Side-chain swaps in a nanobody directed at a bacterial pleckstrin homology domain

A glycine on the face of a helix is the most distinctive residue of this site, leaving an opening among larger side chains next to the exposed edge of a β-strand. The target is a bacterial pleckstrin homology domain-containing protein from Actinomycetes, possibly one domain of it, and the binder is a nanobody. All structures and effects described here are computed predictions, untested by experiment.

Target: MAEMKVSGAELTVEFSRREQTWLHRSSLTVPLASVRQVTRVDRPLSVARGSRNGLVVSGFAKIGFWGVMVGPRQLVAAYRGKPGLHILLDRTPDGEKVDELVLSLDDADQLAELVGQRLGKS

Starting nanobody: QVQLQESGGGLVQAGGSLRLSCAASGSVSSDDPMGWYRQAPGKQREFVAISGNGRIVIAGSVKGRFTISRDNAKNTVYLQMNSLEPEDTAVYYCNVRKDGRSYWGQGTQVTVSA

Predicted starting complex, target first:
């Protein structure tokens, strides 16, 4: 599974080796200022919808990009029975075109609260 | 030097609604995250919703039922609680985070009966 860290004014997601194969990256870093909304979700698999470029193991895992043709574009690493976060991002001119993160994460409640405590930080 | 005053708690039947309010005094700005936590008997305090700079974090268990809003002119945060369930029964605490410190209200009891 992916791991998320909140450090300084940034949110960083580090991907497992298997996830890196489908996401074509070892990590993603975004400014906390670009985070518009975070929701703790019980079933991240159900949040990923639309056209895709990635791995689907029916009912068990989704890894890759969703919403490829018609947005919002979702970066997804989600697993059955693994709660996580649904994160809405503001677009940045120089960043990748990723509008949402849909992630299964250990400690999702604690991570969501940590992000909330940092919403005013600039 | 930050004081918080909560109101709006009470007893309500399942399916009902309540609106909590929390007014902050002292040096609180729109950059200082404000929000709601709750603690049920025998459980640890947990976050419900937090707002700052027009952004929000919300607990999945209340998404779609609870709405946080903020009046920056009054330094007041609200929690609109709809479709209440008995498991929402708890003491609800207002929080503001300023300069790395948390300030807490005294709490307001919300009781949802079957």

Residues are numbered sequentially along each chain, not by an antibody scheme. The glycine is target G116, in a helical stretch from D109 to L119, and the strand runs from target R36 to R40. The nanobody's CDR2 loop and adjoining framework pair with this strand, while its Y37, F47, I50 and V57 rest on the helix. Each round makes one or more swaps in the parent, the best design so far, and is compared with it.

Round 1 makes I58L and G100D in the starting design. I58, in CDR2, forms backbone hydrogen bonds with target V38 and R40 and lies against T39, whereas G100, in CDR3, has no lasting contact. Predicted binding is greatly improved, and both swaps enter the parent. L58 keeps the backbone bonds but loses the T39 contact, and D100 forms a salt bridge with target K121. The new charge pair may contribute, although the two swaps are not separated.

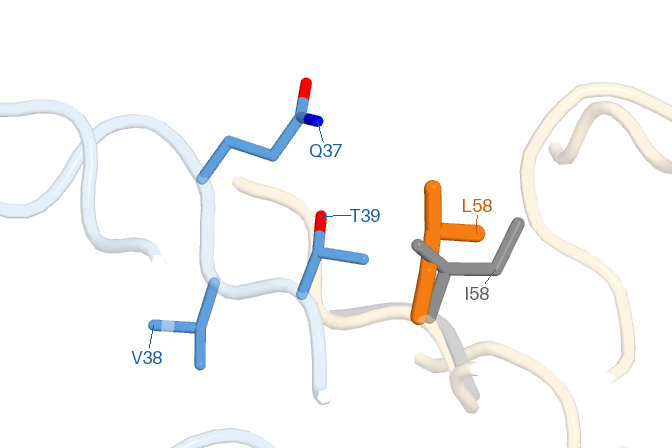
I58L beside target Q37, V38 and T39, with the old side chain gray, the new one orange and target residues blue. Throughout, dashed lines are the polar contacts of just the one model drawn; the discussion ignores those that don't recur across predictions.

Round 2 combines P33N in CDR1 with N53G in CDR2. P33 rests on target G120, and N53 grazes L119 and G120. The modelled interaction gets much weaker. The variant has no reliable placement on the target, so its contacts cannot be read. Exchanging a rigid proline for a polar residue while adding a flexible glycine may loosen the loops around the end of the helix.

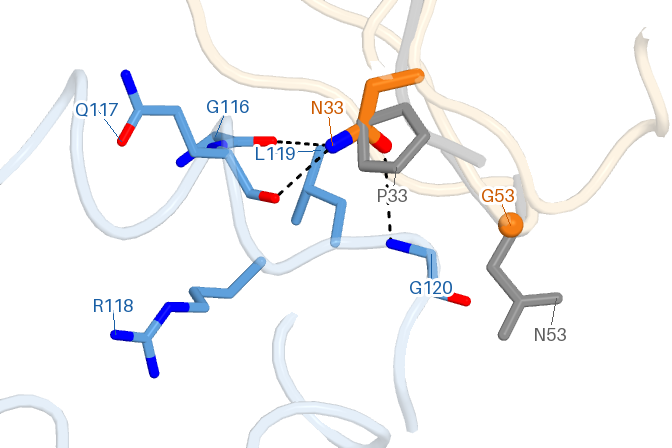
P33N and N53G near target residues G116 to G120.

In round 3 the swaps are D31F, S51D and R55P. D31 and S51 only brush target G120 and L119, respectively. R55 hydrogen-bonds to the target's A33 backbone, lies against R36 and L119, and forms a salt bridge with D90. The set is expected to hurt badly, and no dependable complex emerges. Proline cannot reproduce arginine's reach or charge, which makes R55P a plausible cause among the three.

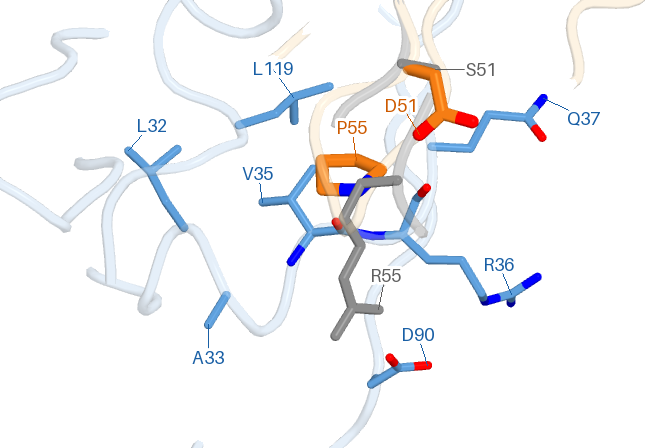
R55P and S51D, laid onto the parent's pose, near target A33, R36, D90 and L119.

Round 4 tests L58Y alone, at a residue that engages target V38 and R40 through its backbone. Predicted binding is reduced, and the parent keeps leucine. Y58 preserves both backbone pairings and adds packing against target Q37, so the contacts do not explain the decline. The larger ring may simply be a less comfortable fit beside the strand.

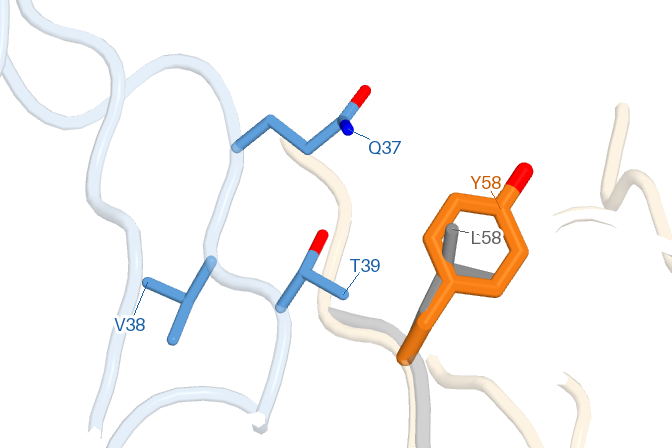
L58Y beside target Q37, V38 and T39.

Round 5 makes the single CDR3 swap R97F, where the arginine lies against target Q117. This is expected to help, and F97 is carried forward. Phenylalanine packs against the same glutamine, while the salt bridge between nanobody D100 and target K121 disappears. A flat, uncharged ring probably covers Q117 at less cost than a flexible, charged chain, and the gain does not need that salt bridge.

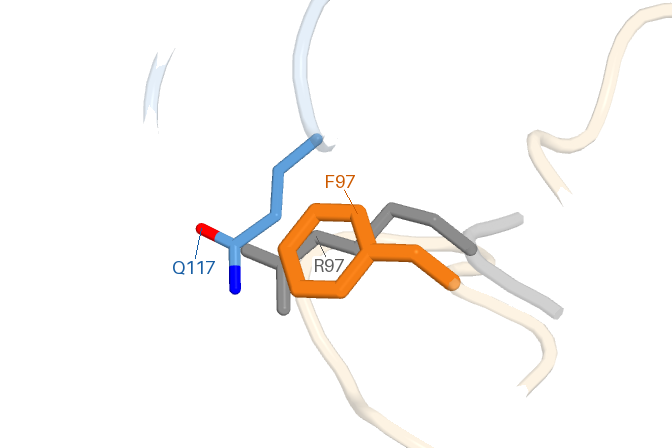
R97F beside target Q117.

Round 6 brings together I50P, I56Y and F97D. I50 covers target G116, I56 pairs its backbone with R36 and V38, and F97 covers Q117. Predicted binding falls sharply, and the model cannot place the variant with confidence. Proline may distort the strand leading into CDR2, and aspartate puts a negative charge where a ring lay on the helix. The share of each swap is unknown.

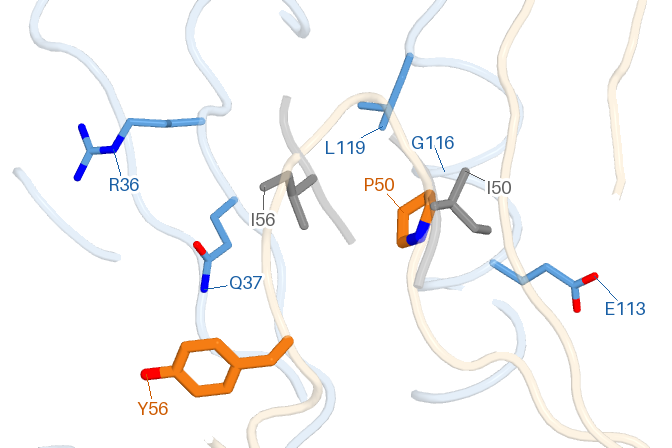
I56Y and I50P, laid onto the parent's pose, near target R36, Q37, E113, G116 and L119.

Round 7 pairs V57A with F97Y. V57 sits between the target's strand and helix, touching V38, A112, V115 and G116, and F97 again rests on Q117. The modelled interaction becomes far weaker, with no trustworthy binding geometry. Alanine would leave part of the nonpolar pocket empty, a likely cost, although the hydroxyl added at position 97 could also matter.

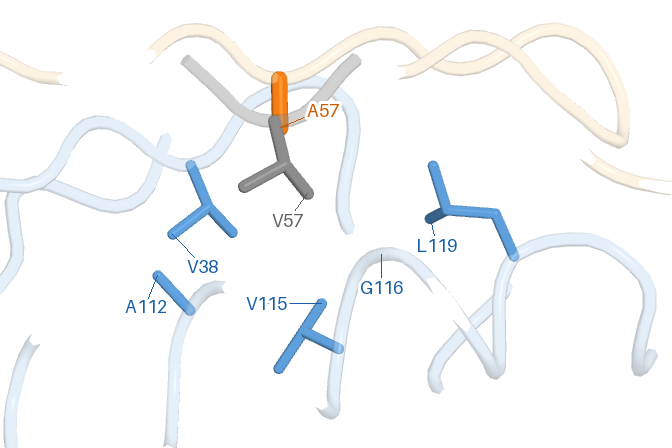
V57A, laid onto the parent's pose, among target V38, A112, V115, G116 and L119.

For round 8, V57T alters the same pocket residue, and L58I restores the starting residue at the position paired with target V38 and R40. Together they are expected to hurt severely, and the nanobody's position becomes uncertain. Threonine has valine's shape but would bury a hydroxyl among nonpolar groups. It is the likelier cause, since the starting design docks with I58.

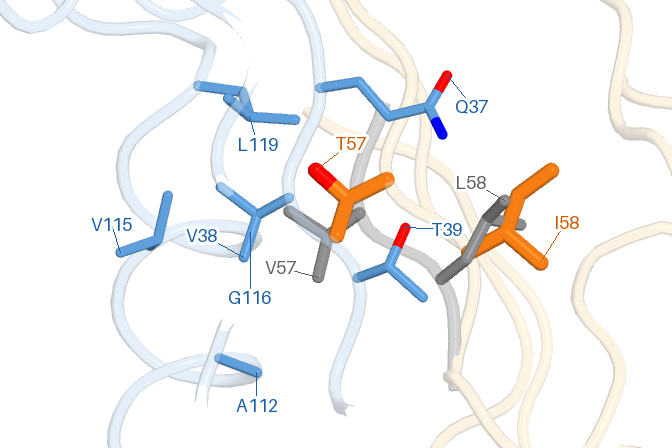
V57T and L58I, laid onto the parent's pose, near target V38, T39, A112, V115 and G116.

Round 9 introduces G52D and L58H. G52, in CDR2, makes only marginal contact with target L119, and L58 holds the backbone pairing with V38 and R40. Predicted binding is greatly reduced, and no clear arrangement is found. The loop may need glycine's small size or backbone freedom, or histidine may suit position 58 poorly, as tyrosine does.

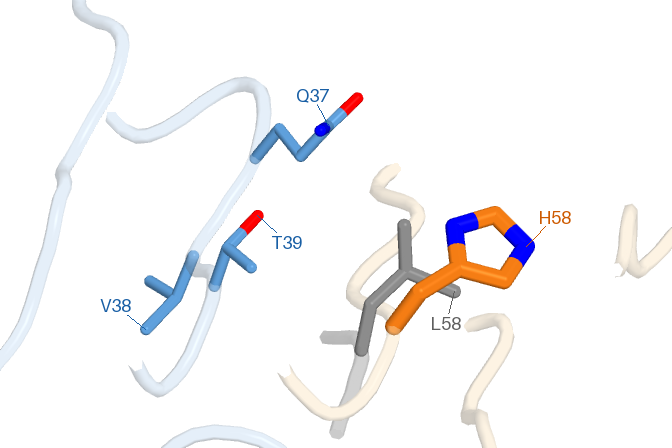
L58H, laid onto the parent's pose, beside target Q37, V38 and T39.

Round 10 changes the same positions, next to target L119 and along the target strand, with G52R and L58I. The modelled interaction again gets much weaker and lacks a reliable geometry. Both charges have now accompanied a large loss at position 52, which suggests a problem of space or loop shape more than of charge. Neither variant isolates that position, however.

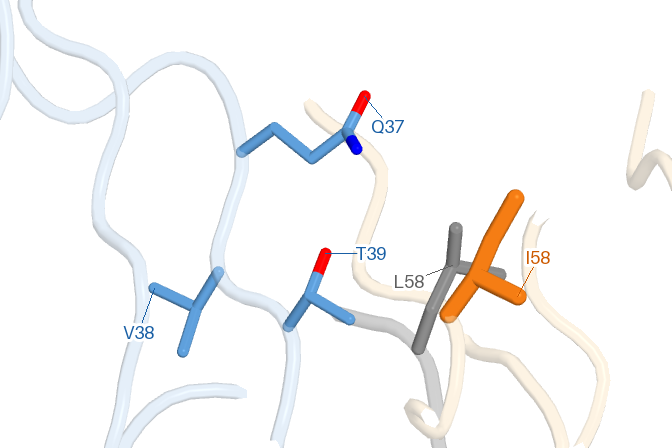
L58I, laid onto the parent's pose, beside target Q37, V38 and T39.

Round 11 consists of P33V, S51T and A59T. In this parent P33 touches target Q117, L119 and G120, S51 grazes L119, and A59 grazes T39 and R40. Predicted binding is improved, and all three swaps are retained. V33 packs only against L119, both threonines stay peripheral, and nanobody F47 gains contact with target D109. These β-branched residues favor extended backbone and may steady the binding face, but the contacts single out none of them.

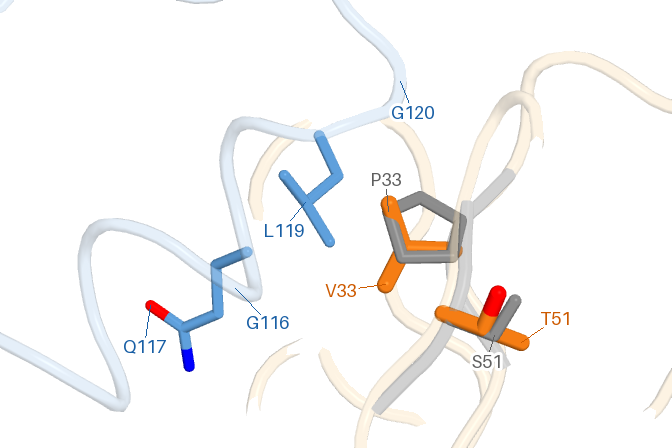
P33V and S51T near target G116, Q117, L119 and G120.

Round 12 tests R55G by itself. The arginine hydrogen-bonds to the target's A33 backbone and lies along A33, V35, R36 and L119. Its removal is expected to hurt greatly, leaving no credible complex. With only one swap, the loss belongs to this position. The long side chain probably ties the start of the target strand to the end of the helix, and glycine may also slacken CDR2.

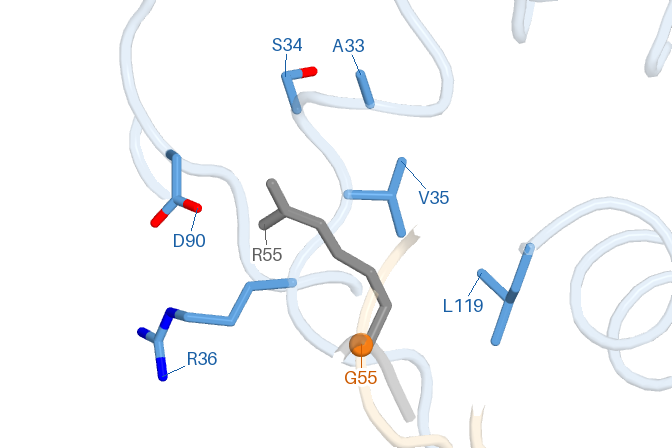
R55G, laid onto the parent's pose, near target A33, V35, R36, D90 and L119.

Round 13 applies V33S, D100G and S102A. V33 rests on target L119, while the CDR3 residues D100 and S102 just reach K121 and Q117, respectively. Predicted binding drops steeply, and the placement is unreliable. Serine removes nonpolar cover from L119, echoing the polar swap at position 33 in round 2, though changes in CDR3 shape could contribute.

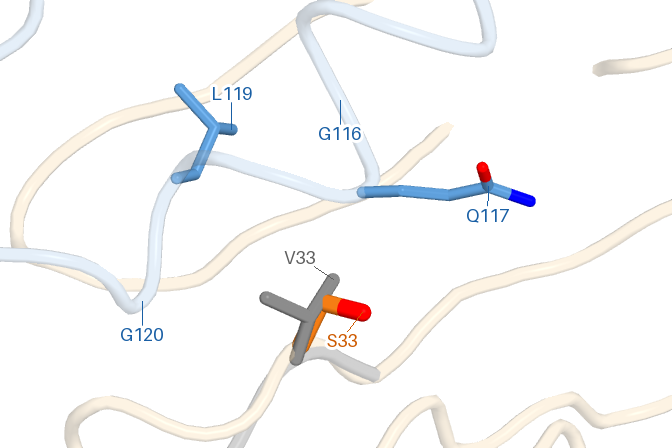
V33S, laid onto the parent's pose, near target G116, Q117, L119 and G120.

Round 14 makes G52K, R55K and I56P. G52 skims target L119, R55 bonds to the A33 backbone and packs around it, and I56 pairs with R36 and V38. The modelled interaction is far weaker, with no settled pose. Proline lacks the amide hydrogen used in strand pairing, lysine lacks arginine's flat hydrogen-bonding group, and position 52 again gains a side chain. Any of these could account for the result.

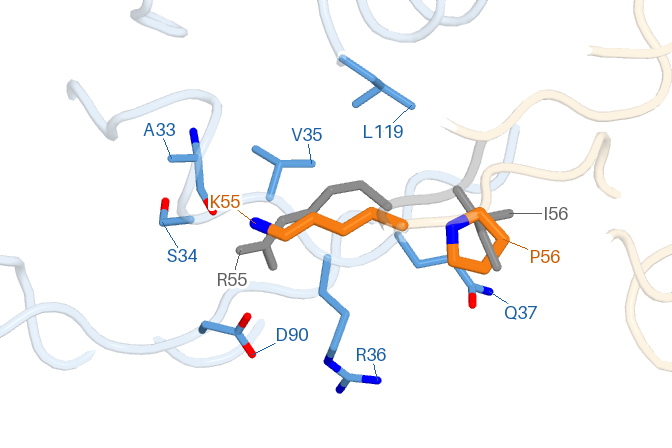
R55K and I56P, laid onto the parent's pose, near target A33, V35, R36, Q37 and L119.

In round 15, T51W, N53S and V57Y are made together. T51 lightly touches target L119, N53 now hydrogen-bonds to the backbone of L119 and G120, and V57 fills the pocket by G116. The combination is expected to hurt badly and gives no confidently docked structure. The two large rings probably crowd the interface, and serine may be too short for asparagine's bonds.

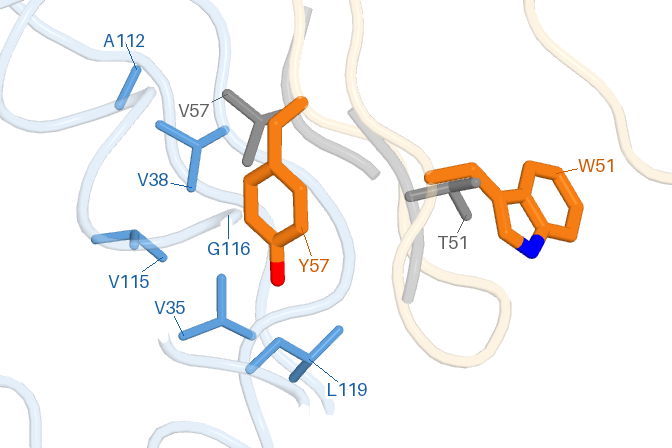
V57Y and T51W near target V35, V38, A112, V115, G116 and L119.

Round 16 couples V33F with N53R, replacing the valine on target L119 and the asparagine bonded to the L119 and G120 backbone. Predicted binding is much reduced, and the model offers no dependable arrangement. Both replacements are larger and may not fit around the helix end. Arginine would also bring positive charge near target R118 and K121.

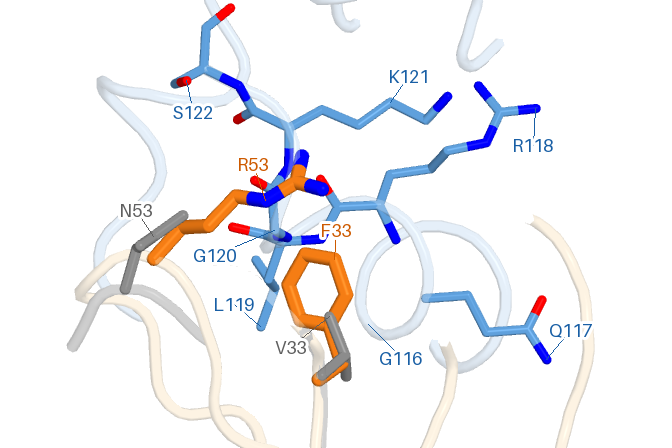
V33F and N53R, laid onto the parent's pose, near target residues G116 to S122.

Round 17 makes L58D and T59N. L58 pairs with the backbone of target V38 and R40, and T59 has faint contact with T39 and R40. The modelled interaction weakens greatly, and the binding geometry is unresolved. Aspartate and asparagine both favor strands less than the residues they replace, so the pair may undermine the backbone pairing.

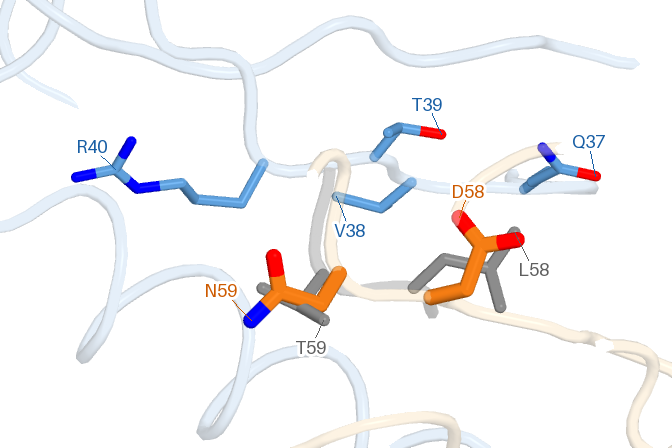
L58D and T59N, laid onto the parent's pose, beside target residues Q37 to R40.

The best design overall comes from round 11 and carries P33V, S51T, I58L, A59T, R97F and G100D. Its predicted binding is greatly improved over the start, and its interface is modelled with confidence.

Final nanobody: QVQLQESGGGLVQAGGSLRLSCAASGSVSSDDVMGWYRQAPGKQREFVAITGNGRIVLTGSVKGRFTISRDNAKNTVYLQMNSLEPEDTAVYYCNVFKDDRSYWGQGTQVTVSA

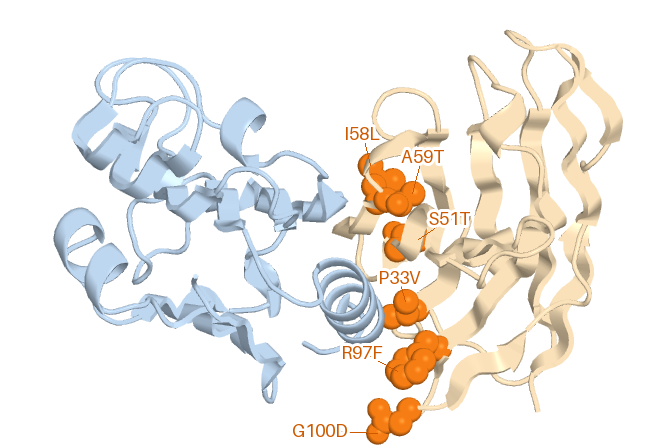
The whole final complex, with the target pale blue, the nanobody pale orange and side chains that differ from the start as orange spheres.

On this target, the predictions favor a binder that pairs with the exposed strand and covers the neighboring helix. Nanobody I56, L58 and G60 supply backbone hydrogen bonds to target R36, V38 and R40. Compact nonpolar side chains suit the area around target G116, with V57 in the pocket and I50 beside it. The helix is further covered by nanobody F47 on D109 and A112, Y37 hydrogen-bonded to E113, and V33 on L119. At the rim, nanobody R55 and N53 bond to the target's backbone. Single swaps support arginine over glycine at position 55, leucine over tyrosine at 58, and phenylalanine over arginine at 97, facing target Q117.

The remaining preferences come from combined swaps and are less certain. The predictions disfavor a smaller, polar or aromatic residue at nanobody position 57, a polar or bulky one at 33, charged replacements for G52, and the loss of N53. They also argue against proline or other poor strand formers in the segment that pairs with the target.